# Substitutions in a minibinder against a peptidyl-prolyl cis-trans isomerase

The target is a peptidyl-prolyl cis-trans isomerase from Pseudomonadota.

Target sequence: MKLKLSLAAAMFAVASLSACGGGGNDTPTPSVYSPAALSKTDISVGTGAEAVAAKTVKVHYTGWLYNTNMANFKGTQFDSSAGKAPFTFTIGTNQVIPGFEQGVLGMRVGGKRTVVIPSSLGYGANGNSVVPPNSGLVFEMELVEVL

Starting minibinder: QPSREYSEEELEFARLFIRLIRNNRYYRRWLRREIRRARNRRDFRRIFRGYLRYVPPSDQEELRRLWENVEGMPPEDLRRFLLEAIREAEREAQ

Predicted starting complex, target first:
């Protein structure tokens, strides 16, 4: 019931824009669960080696579902490296979602950063075991090492 | 639960794989379609890499390590194994 009412109002606004454009684009309508663009905010800037393409990095992280009802947009926590070894991956090899990779780029060892990820750069329409379809994400990341 | 036909190492992969896909109907459907269409070992690696990218980071390293337990199966055996795991995941989701 509630969803149908909200979708009807949103669909009218999108339909007006599409009619003016004349060409059908497969641009998804923004959801209440996803921001429009990736953003990065340094909590602290590190002083060590920089995370750049082709480098292997070790990252501590915590991830939450994006939720506009929360002041910091941190909804349900879905994953964390807390109490575990840092997560290791090589930048530019498609080992992680694009937004995680983009979020870590430019960090320096010892730095901490909040990254807000739109669903298109996250787990997309498929989601995964712990992230629903079309979800935005909030990550806090700490760059531990650049190899 | 798989029978004694599979080794404990193969079953370790299956248990994690099932847990990861159990509650995601989109991924169960996508994986089933891709696995049915796979022709050779290279196709299975591509499907696995494509899926692994979207596994939560906390599970990626373990799933990648456990994949080594099953990737050496002959392609038709690997197809049957993975499709059986998907069926079990669907059963658990119901």
């Amino acid at each position: 019931m509630k969803l149908k009412l909200s979708l009807a109002a949103a669909m009218f606004a999108v339909a007006s824009l599409s009619a003016c454009g004349g060409g059908g684009n497969d641009t998804p309508t923004p959801s209440v669960y996803s921001p429009a663009a990736l953003s990065k905010t340094d909590i602290s800037v590190g002083t060590g080696a920089e995370a750049v393409a082709a480098k292997t990095v070790k990252v501590h992280y915590t991830g939450w579902l994006y939720n506009t009802n929360m002041a910091n947009f941190k909804g349900t926590q879905f994953d964390s490296s807390a109490g575990k070894a840092p997560f290791t991956f090589t930048i530019g090899t498609n080992q992680v979602i694009p937004g995680f990779e983009q979020g870590v780029l430019g960090m320096r060892v010892g730095g901490k950063r909040t990254v807000v990820i739109p669903s298109s750069l996250g787990y997309g329409a498929n989601g995964n075991s712990v992230v629903p379809p079309n979800s935005g994400l909030v990550f806090e990341m700490e760059l531990v090492e650049v190899l | 639960q798989p029978s004694r036909e599979y080794s404990e190492e193969e079953l370790e992969f299956a248990r994690l794989f099932i847990r990861l896909i159990r509650n995601n109907r989109y991924y169960r459907r996508w994986l089933r379609r891709e696995i049915r269409r796979a022709r050779n070992r290279r196709d299975f690696r591509r499907i696995f890499r494509g899926y692994l990218r979207y596994v939560p980071p906390s599970d990626q390293e373990e799933l990648r390590r456990l994949w080594e337990n099953v990737e050496g199966m002959p392609p038709e055996d690997l197809r049957r194994f993975l499709l059986e795991a998907i069926r079990e995941a669907e059963r658990e989701a119901q």

All structures here are computed, and every statement about binding is a prediction drawn from a modeled interface rather than a measurement.

## The binder's third and fifth helices

Under Leu52→Val and Glu92→Gln, predicted binding to the target is better. The binder's Leu52, in helix 3, only grazes target Gln95, and the shorter valine makes no lasting contact. Position 92, in helix 5, has no stable contact as either residue. Elsewhere, binder Arg64 gains a hydrogen bond to the backbone of target Gln95. Trimming the leucine may make room for that bond, but neither substitution is tested alone. Both are kept, and this candidate becomes the parent, the design on which the next substitutions are made and against which they are judged.

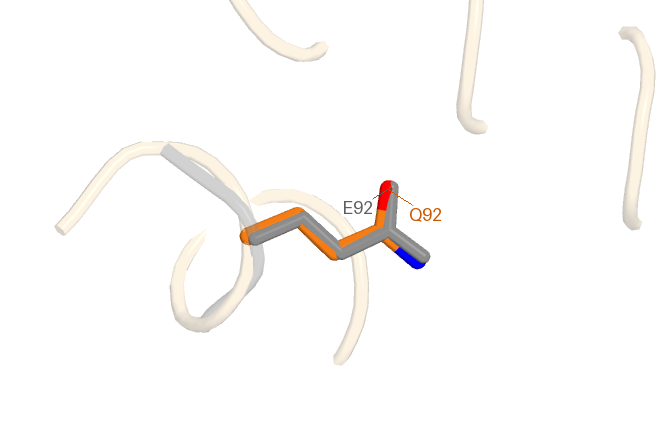
Glu92→Gln, with the old side chain in gray and the new one in orange; target residues, blue in the close-ups, are too distant to appear here. Here and below, any dashes link polar atoms that lie close in one sampled model; the text follows the consensus of the predictions, so the two can differ.

## Contacts with the target's loops and strands

In the Tyr26→Phe and Glu61→Lys variant, predicted recognition of the target is far poorer than in the parent. The parent's Tyr26, in helix 2, rests against Asn126 in a target loop. Its Glu61, in helix 4, lies against target Phe87 and hydrogen-bonds to the backbone of Thr88, both on a strand. The candidate drops a hydroxyl at one site and reverses a charge at the other, and it has no reliable bound pose. Either change could be responsible.

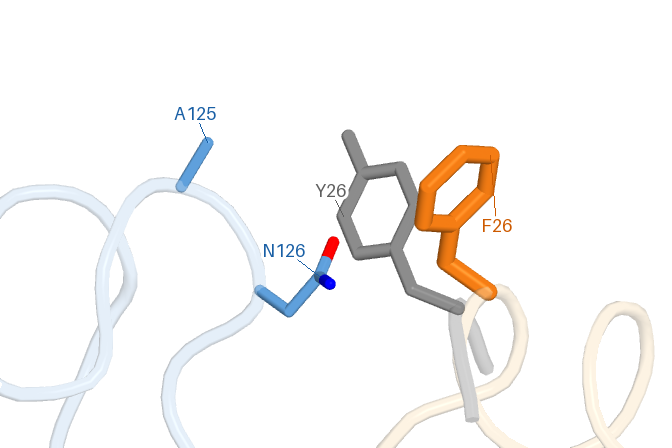
Tyr26→Phe beside target Ala125 and Asn126, with the variant overlaid on the parent's pose.

After Ile21→Ala and Gln60→Arg, the expected affinity is much lower. The binder's Ile21, in helix 1, has no persistent target contact, while Gln60, in helix 4, sits against target Phe87. The candidate cannot be placed on the target with confidence. A longer, charged arginine may fit badly beside the phenyl ring, or the small alanine may weaken the binder's own packing.

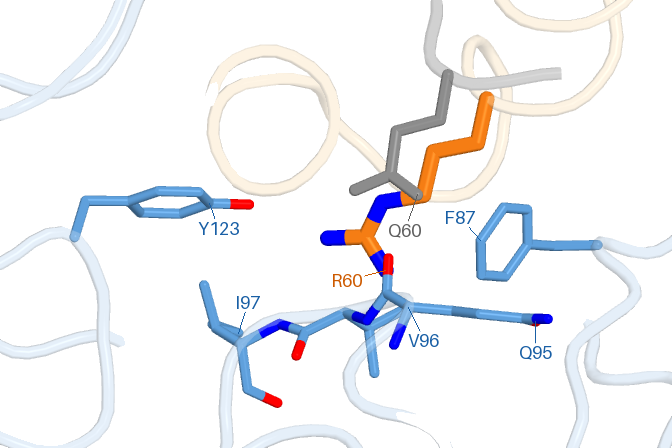
Gln60→Arg near target Phe87, Gln95, Val96, Ile97 and Tyr123, overlaid on the parent's pose.

The computed outcome of Tyr54→Phe is a large loss of binding. In the parent, this helix 3 tyrosine nestles against target Ile97 and Tyr123, and its backbone hydrogen-bonds to target Asn128. Phenylalanine keeps the ring and the backbone, yet no dependable pose emerges. Since only the hydroxyl is removed, that group appears to matter, although the modeled contacts show no partner for it.

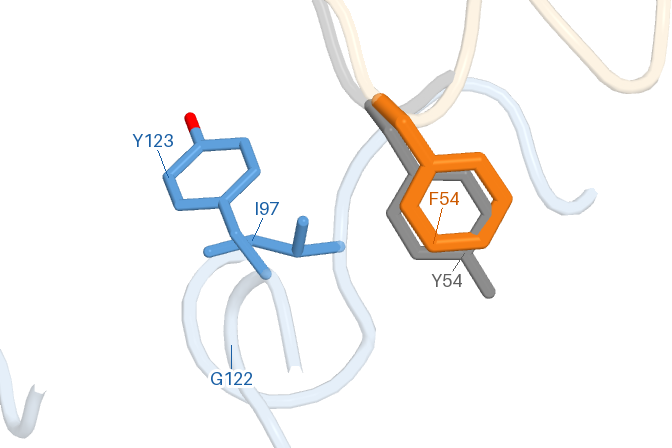
Tyr54→Phe beside target Ile97, Gly122 and Tyr123, overlaid on the parent's pose.

With Tyr54→Val and Asp59→Glu, engagement with the target is predicted to fade sharply. Valine is short and branched, and probably cannot reach across target Ile97 and Tyr123 as the tyrosine does. The binder's Asp59, in helix 4, has no regular target contact, and glutamate preserves its charge. The model again settles on no clear pose. Position 54 is the likelier cause, though the pairing leaves that unproven.

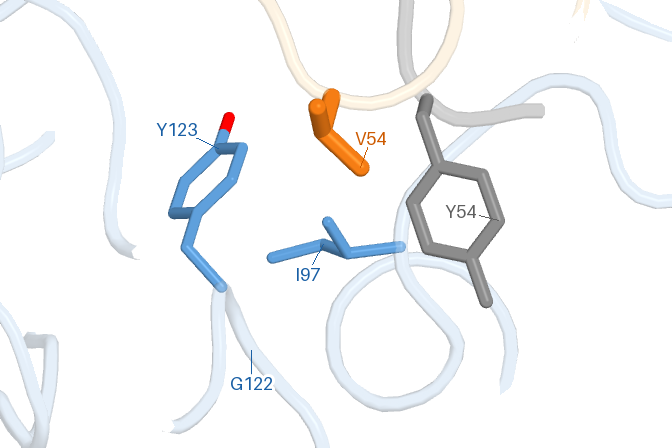
Tyr54→Val with target Ile97, Gly122 and Tyr123.

Relative to the parent, Leu20→Ile and Pro57→His make the design a poorer predicted binder. Position 20, in helix 1, just brushes target Ser129 as either residue. The binder's Pro57, at the start of helix 4, fits against the aromatic rings of target Tyr61 and Phe87. Histidine keeps those contacts, reaches target Phe100 and Phe139, and adds a hydrogen bond from its backbone to target Asp79. Binder Glu84 also meets target Leu7.

The added contacts do not explain the loss. Burying a polar imidazole among aromatic rings may be costly, as may giving up proline's rigidity, and the isoleucine could also contribute.

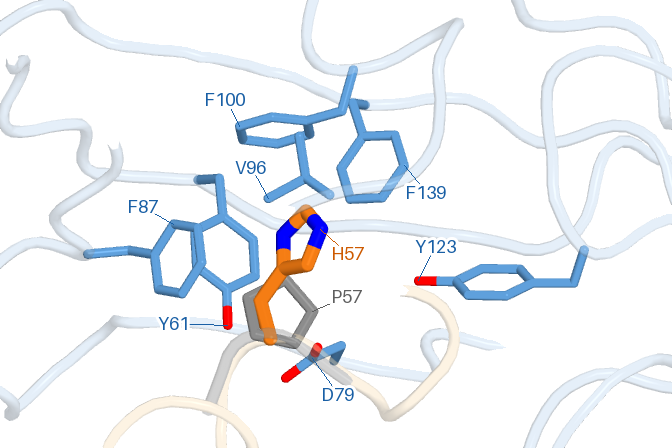
Pro57→His among target Tyr61, Asp79, Phe87, Phe100 and Phe139, with the parent overlaid on the new pose.

Under Tyr26→Phe alone, modeled binding is far worse. The phenylalanine lies against target Asn126 just as the binder's tyrosine does, so the contacts do not account for the drop. A hydroxyl may suit the polar surroundings of this loop better than a bare ring edge. This substitution is damaging enough by itself that the earlier paired result says little about Glu61→Lys.

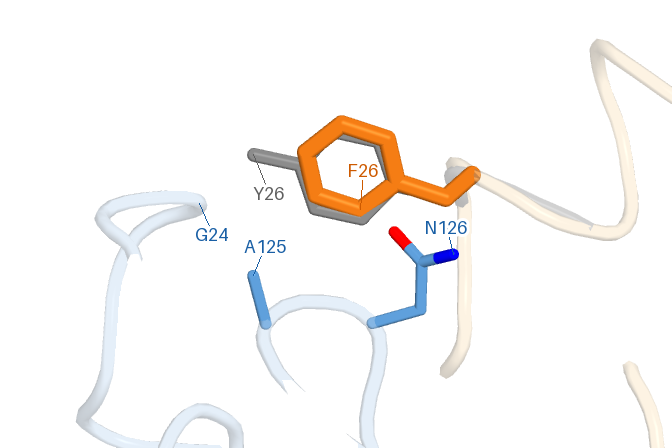
Tyr26→Phe near target Gly24, Ala125 and Asn126, with the parent overlaid on the new pose.

In the Tyr54→Leu variant, computed recognition is much poorer than in the parent. Leucine might seem a natural partner for target Ile97 and Tyr123, but it lacks both the flat ring and the polar tip of tyrosine, and no trustworthy pose results. Together with phenylalanine and valine, it suggests that hydrophobicity alone does not satisfy this site.

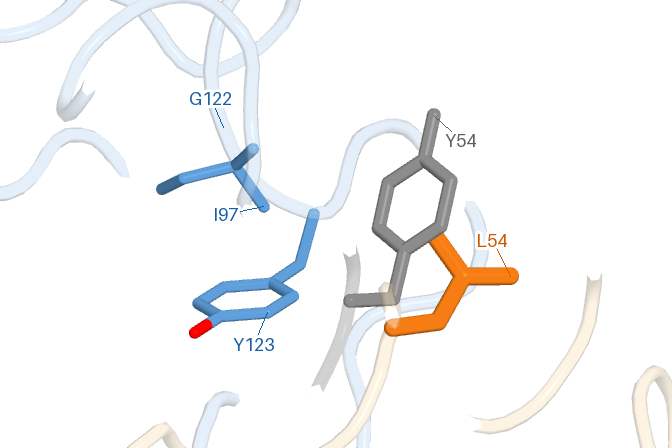
Tyr54→Leu with target Ile97, Gly122 and Tyr123.

After Arg53→Ser and Arg64→Gly, predicted affinity is far lower. The parent's Arg53, in helix 3, runs along target Asn94, Gln95 and Val96 and hydrogen-bonds to the Val96 backbone. Arg64, in helix 4, bonds to the backbone of Gln95. Arginine suits an exposed loop because its long chain provides packing while its tip donates hydrogen bonds to carbonyls. Serine and glycine have no such reach, and glycine also tends to destabilize helices. The bound pose becomes uncertain, and the two effects cannot be separated.

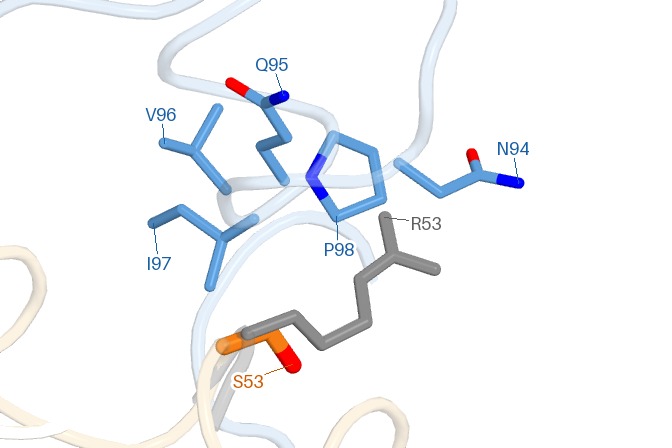
Arg53→Ser beside the target stretch from Asn94 to Pro98, overlaid on the parent's pose.

The predicted outcome of Tyr54→Asp and Pro56→Asn is a loss of binding. Aspartate retains the backbone hydrogen bond to target Asn128 but gives up the packing against Ile97 and Tyr123. The binder's Pro56, in the loop before helix 4, rests on target Asn128 and Val130. Asparagine instead contacts target Phe78 and Asp79, hydrogen-bonding to the Phe78 backbone and to Asn128.

The changes spread further. Binder Asn24 bonds to the target's Asn128 backbone, and binder Arg25 and Glu84 touch target Asp26 and Leu7, respectively. Meanwhile, binder Tyr26 leaves target Asn126, and Arg53 and Arg64 lose their bonds to the target backbone. This candidate keeps a pose, unlike the other position 54 variants, but its new contacts apparently do not repay those it loses.

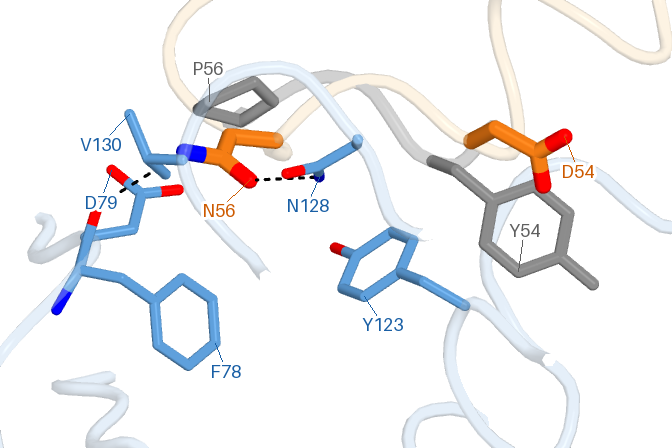
Pro56→Asn and Tyr54→Asp with target Phe78, Asp79, Tyr123, Asn128 and Val130, the parent overlaid on the new pose.

## The binder's connecting loops

With Pro74→Glu, engagement with the target likely remains steady in the model. This binder loop position has no sustained target contact before or after, which may be why it tolerates a new charge and a freer backbone. The substitution brings no clear advantage and is not kept.

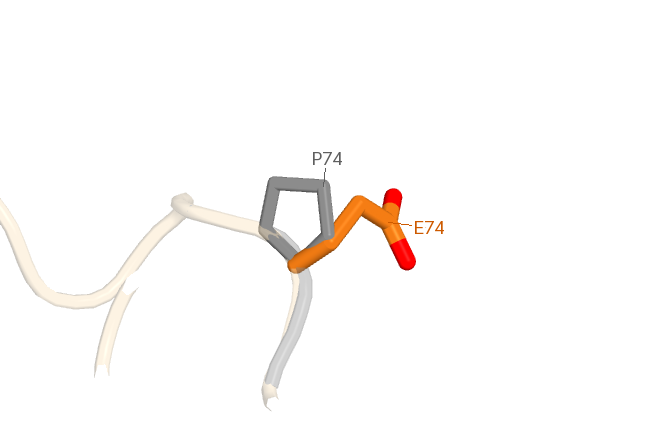
Pro74→Glu, with the parent overlaid on the new pose and no target residue close enough to draw.

Relative to the parent, Val55→Arg and Arg64→Gln make the design a much poorer predicted binder. Val55, in the binder loop after Tyr54, lightly touches target Tyr123 and Asn128, and a bulky arginine could crowd that spot. At position 64, the shorter glutamine may fail to reach the target's Gln95 backbone. No convincing pose is found. Both candidates that replace Arg64 fare badly, but each carries a second substitution.

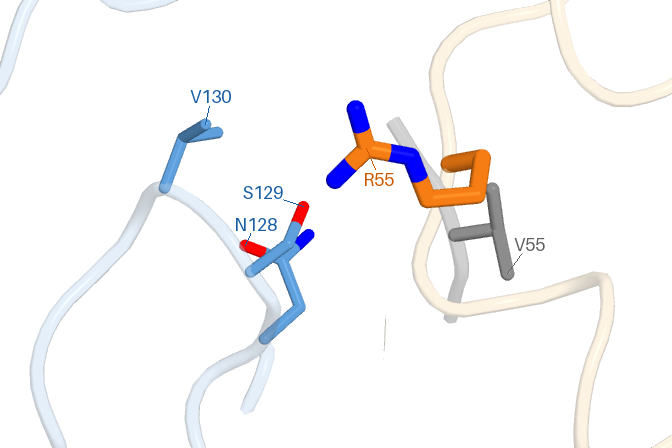
Val55→Arg near target Asn128, Ser129 and Val130, overlaid on the parent's pose.

## The binder's helical framework and interface edge

Under Leu20→Val, binding is predicted to be worse. Both side chains only skim target Ser129. Binder Asn24 gains a hydrogen bond to the backbone of target Gly127, while binder Gln60 loses its packing against target Phe87. Valine and the earlier isoleucine both branch close to the backbone, which may disturb helix 1 and shift how the binder sits.

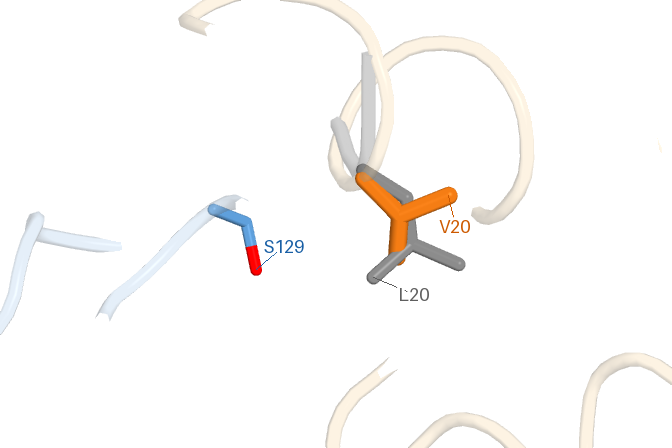
Leu20→Val beside target Ser129, with the parent overlaid on the new pose.

In the Phe17→Leu variant, predicted recognition is greatly improved over the parent. Neither residue at this helix 1 position holds a contact with the target, so direct interactions do not explain the gain. The smaller, more flexible leucine may let the binder's helices settle into a more suitable arrangement. The substitution is kept, and this candidate becomes the parent.

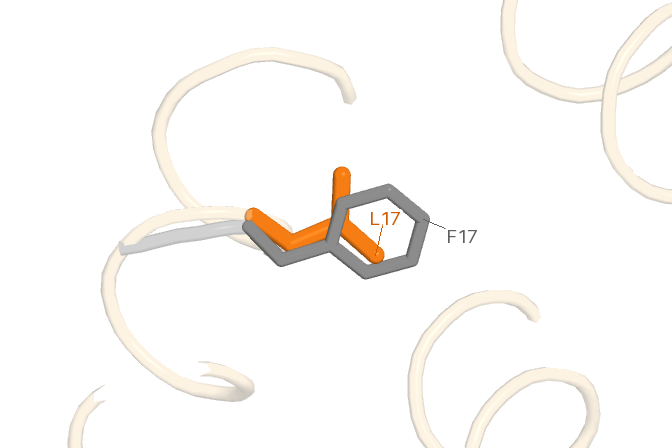
Phe17→Leu, with the previous parent overlaid on the new pose and no target residue within drawing range.

After Leu31→Phe and Glu68→Arg, the modeled affinity is lower. Neither position, in helices 2 and 4 respectively, makes a stable target contact before or after. Binder Glu5 and Leu11 pick up contacts with target Leu5, which offers no explanation for the loss. The larger ring or the reversed charge may unsettle the binder itself.

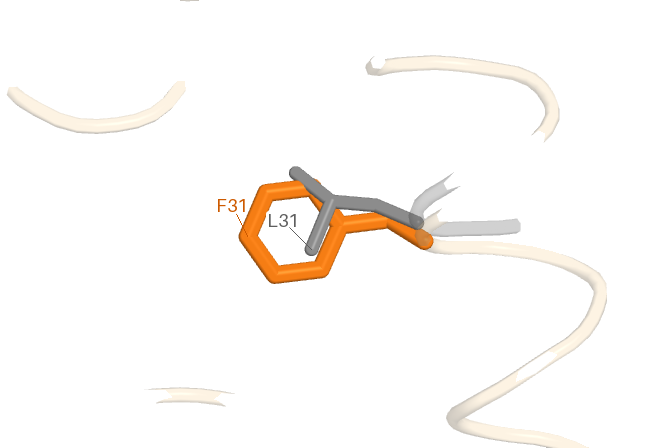
Leu31→Phe, with no target residue near enough to show.

The expected outcome of Tyr26→Ala is a loss of binding. The binder's tyrosine lies against target Asn126, whereas alanine scarcely reaches it. Lost packing cannot be the whole story at this position, because phenylalanine keeps that contact and suffers a larger drop against its own parent. Both replacements lack the hydroxyl, which points to a preference for the complete tyrosine side chain.

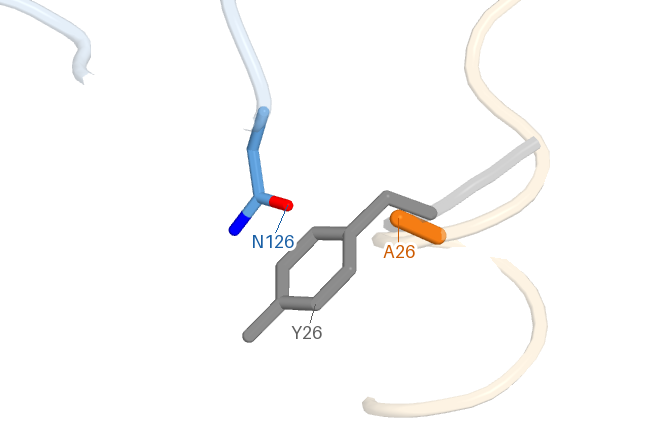
Tyr26→Ala beside target Asn126.

## The resulting complex

The best design carries Phe17→Leu, Leu52→Val and Glu92→Gln. It is predicted to bind far better than the starting minibinder, with a confidently modeled interface.

Final sequence: QPSREYSEEELEFARLLIRLIRNNRYYRRWLRREIRRARNRRDFRRIFRGYVRYVPPSDQEELRRLWENVEGMPPEDLRRFLLEAIREAERQAQ

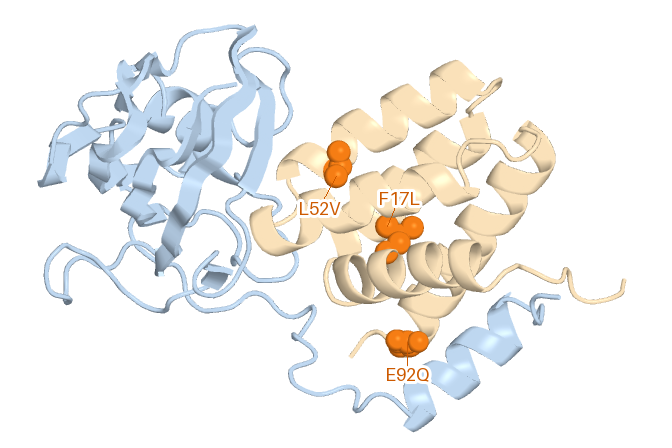
The whole final complex, with the target in pale blue, the binder in pale orange and the side chains that differ from the start as orange spheres.

## What the target wants from a binder

The predictions favor tyrosine at binder position 54, against target Ile97 and Tyr123, and at position 26, against target Asn126. Even phenylalanine is a poor substitute at either. Binder Asn24 and Tyr27 also engage Asn126.

They also favor keeping long hydrogen-bond donors, Arg53 and Arg64, along the target's Asn94 to Val96 loop. Compact prolines suit binder position 56, against target Asn128 and Val130, and position 57, against target Tyr61 and Phe87. Binder Gln60 links target Phe87 with the Gln95 backbone. Support for these choices comes from paired substitutions, so it is less certain.

Other contacts in the final model go untested. Binder Ser58 hydrogen-bonds to target Tyr61 and Asp79, while binder Leu11, Arg15, Ile18, Glu84 and Glu88 lie against the target helix bearing Leu7, Ala10, Met11 and Val14.

Around this interface, the predictions favor leucine at binder positions 17 and 20, along with the Val52 and Gln92 pair. They argue against shortening the arginines, placing bulky charged residues at 55 or 60, or treating extra contacts as evidence of improvement. The predicted gains all come from positions with little or no direct contact with the target, while the main contact residues stay intact.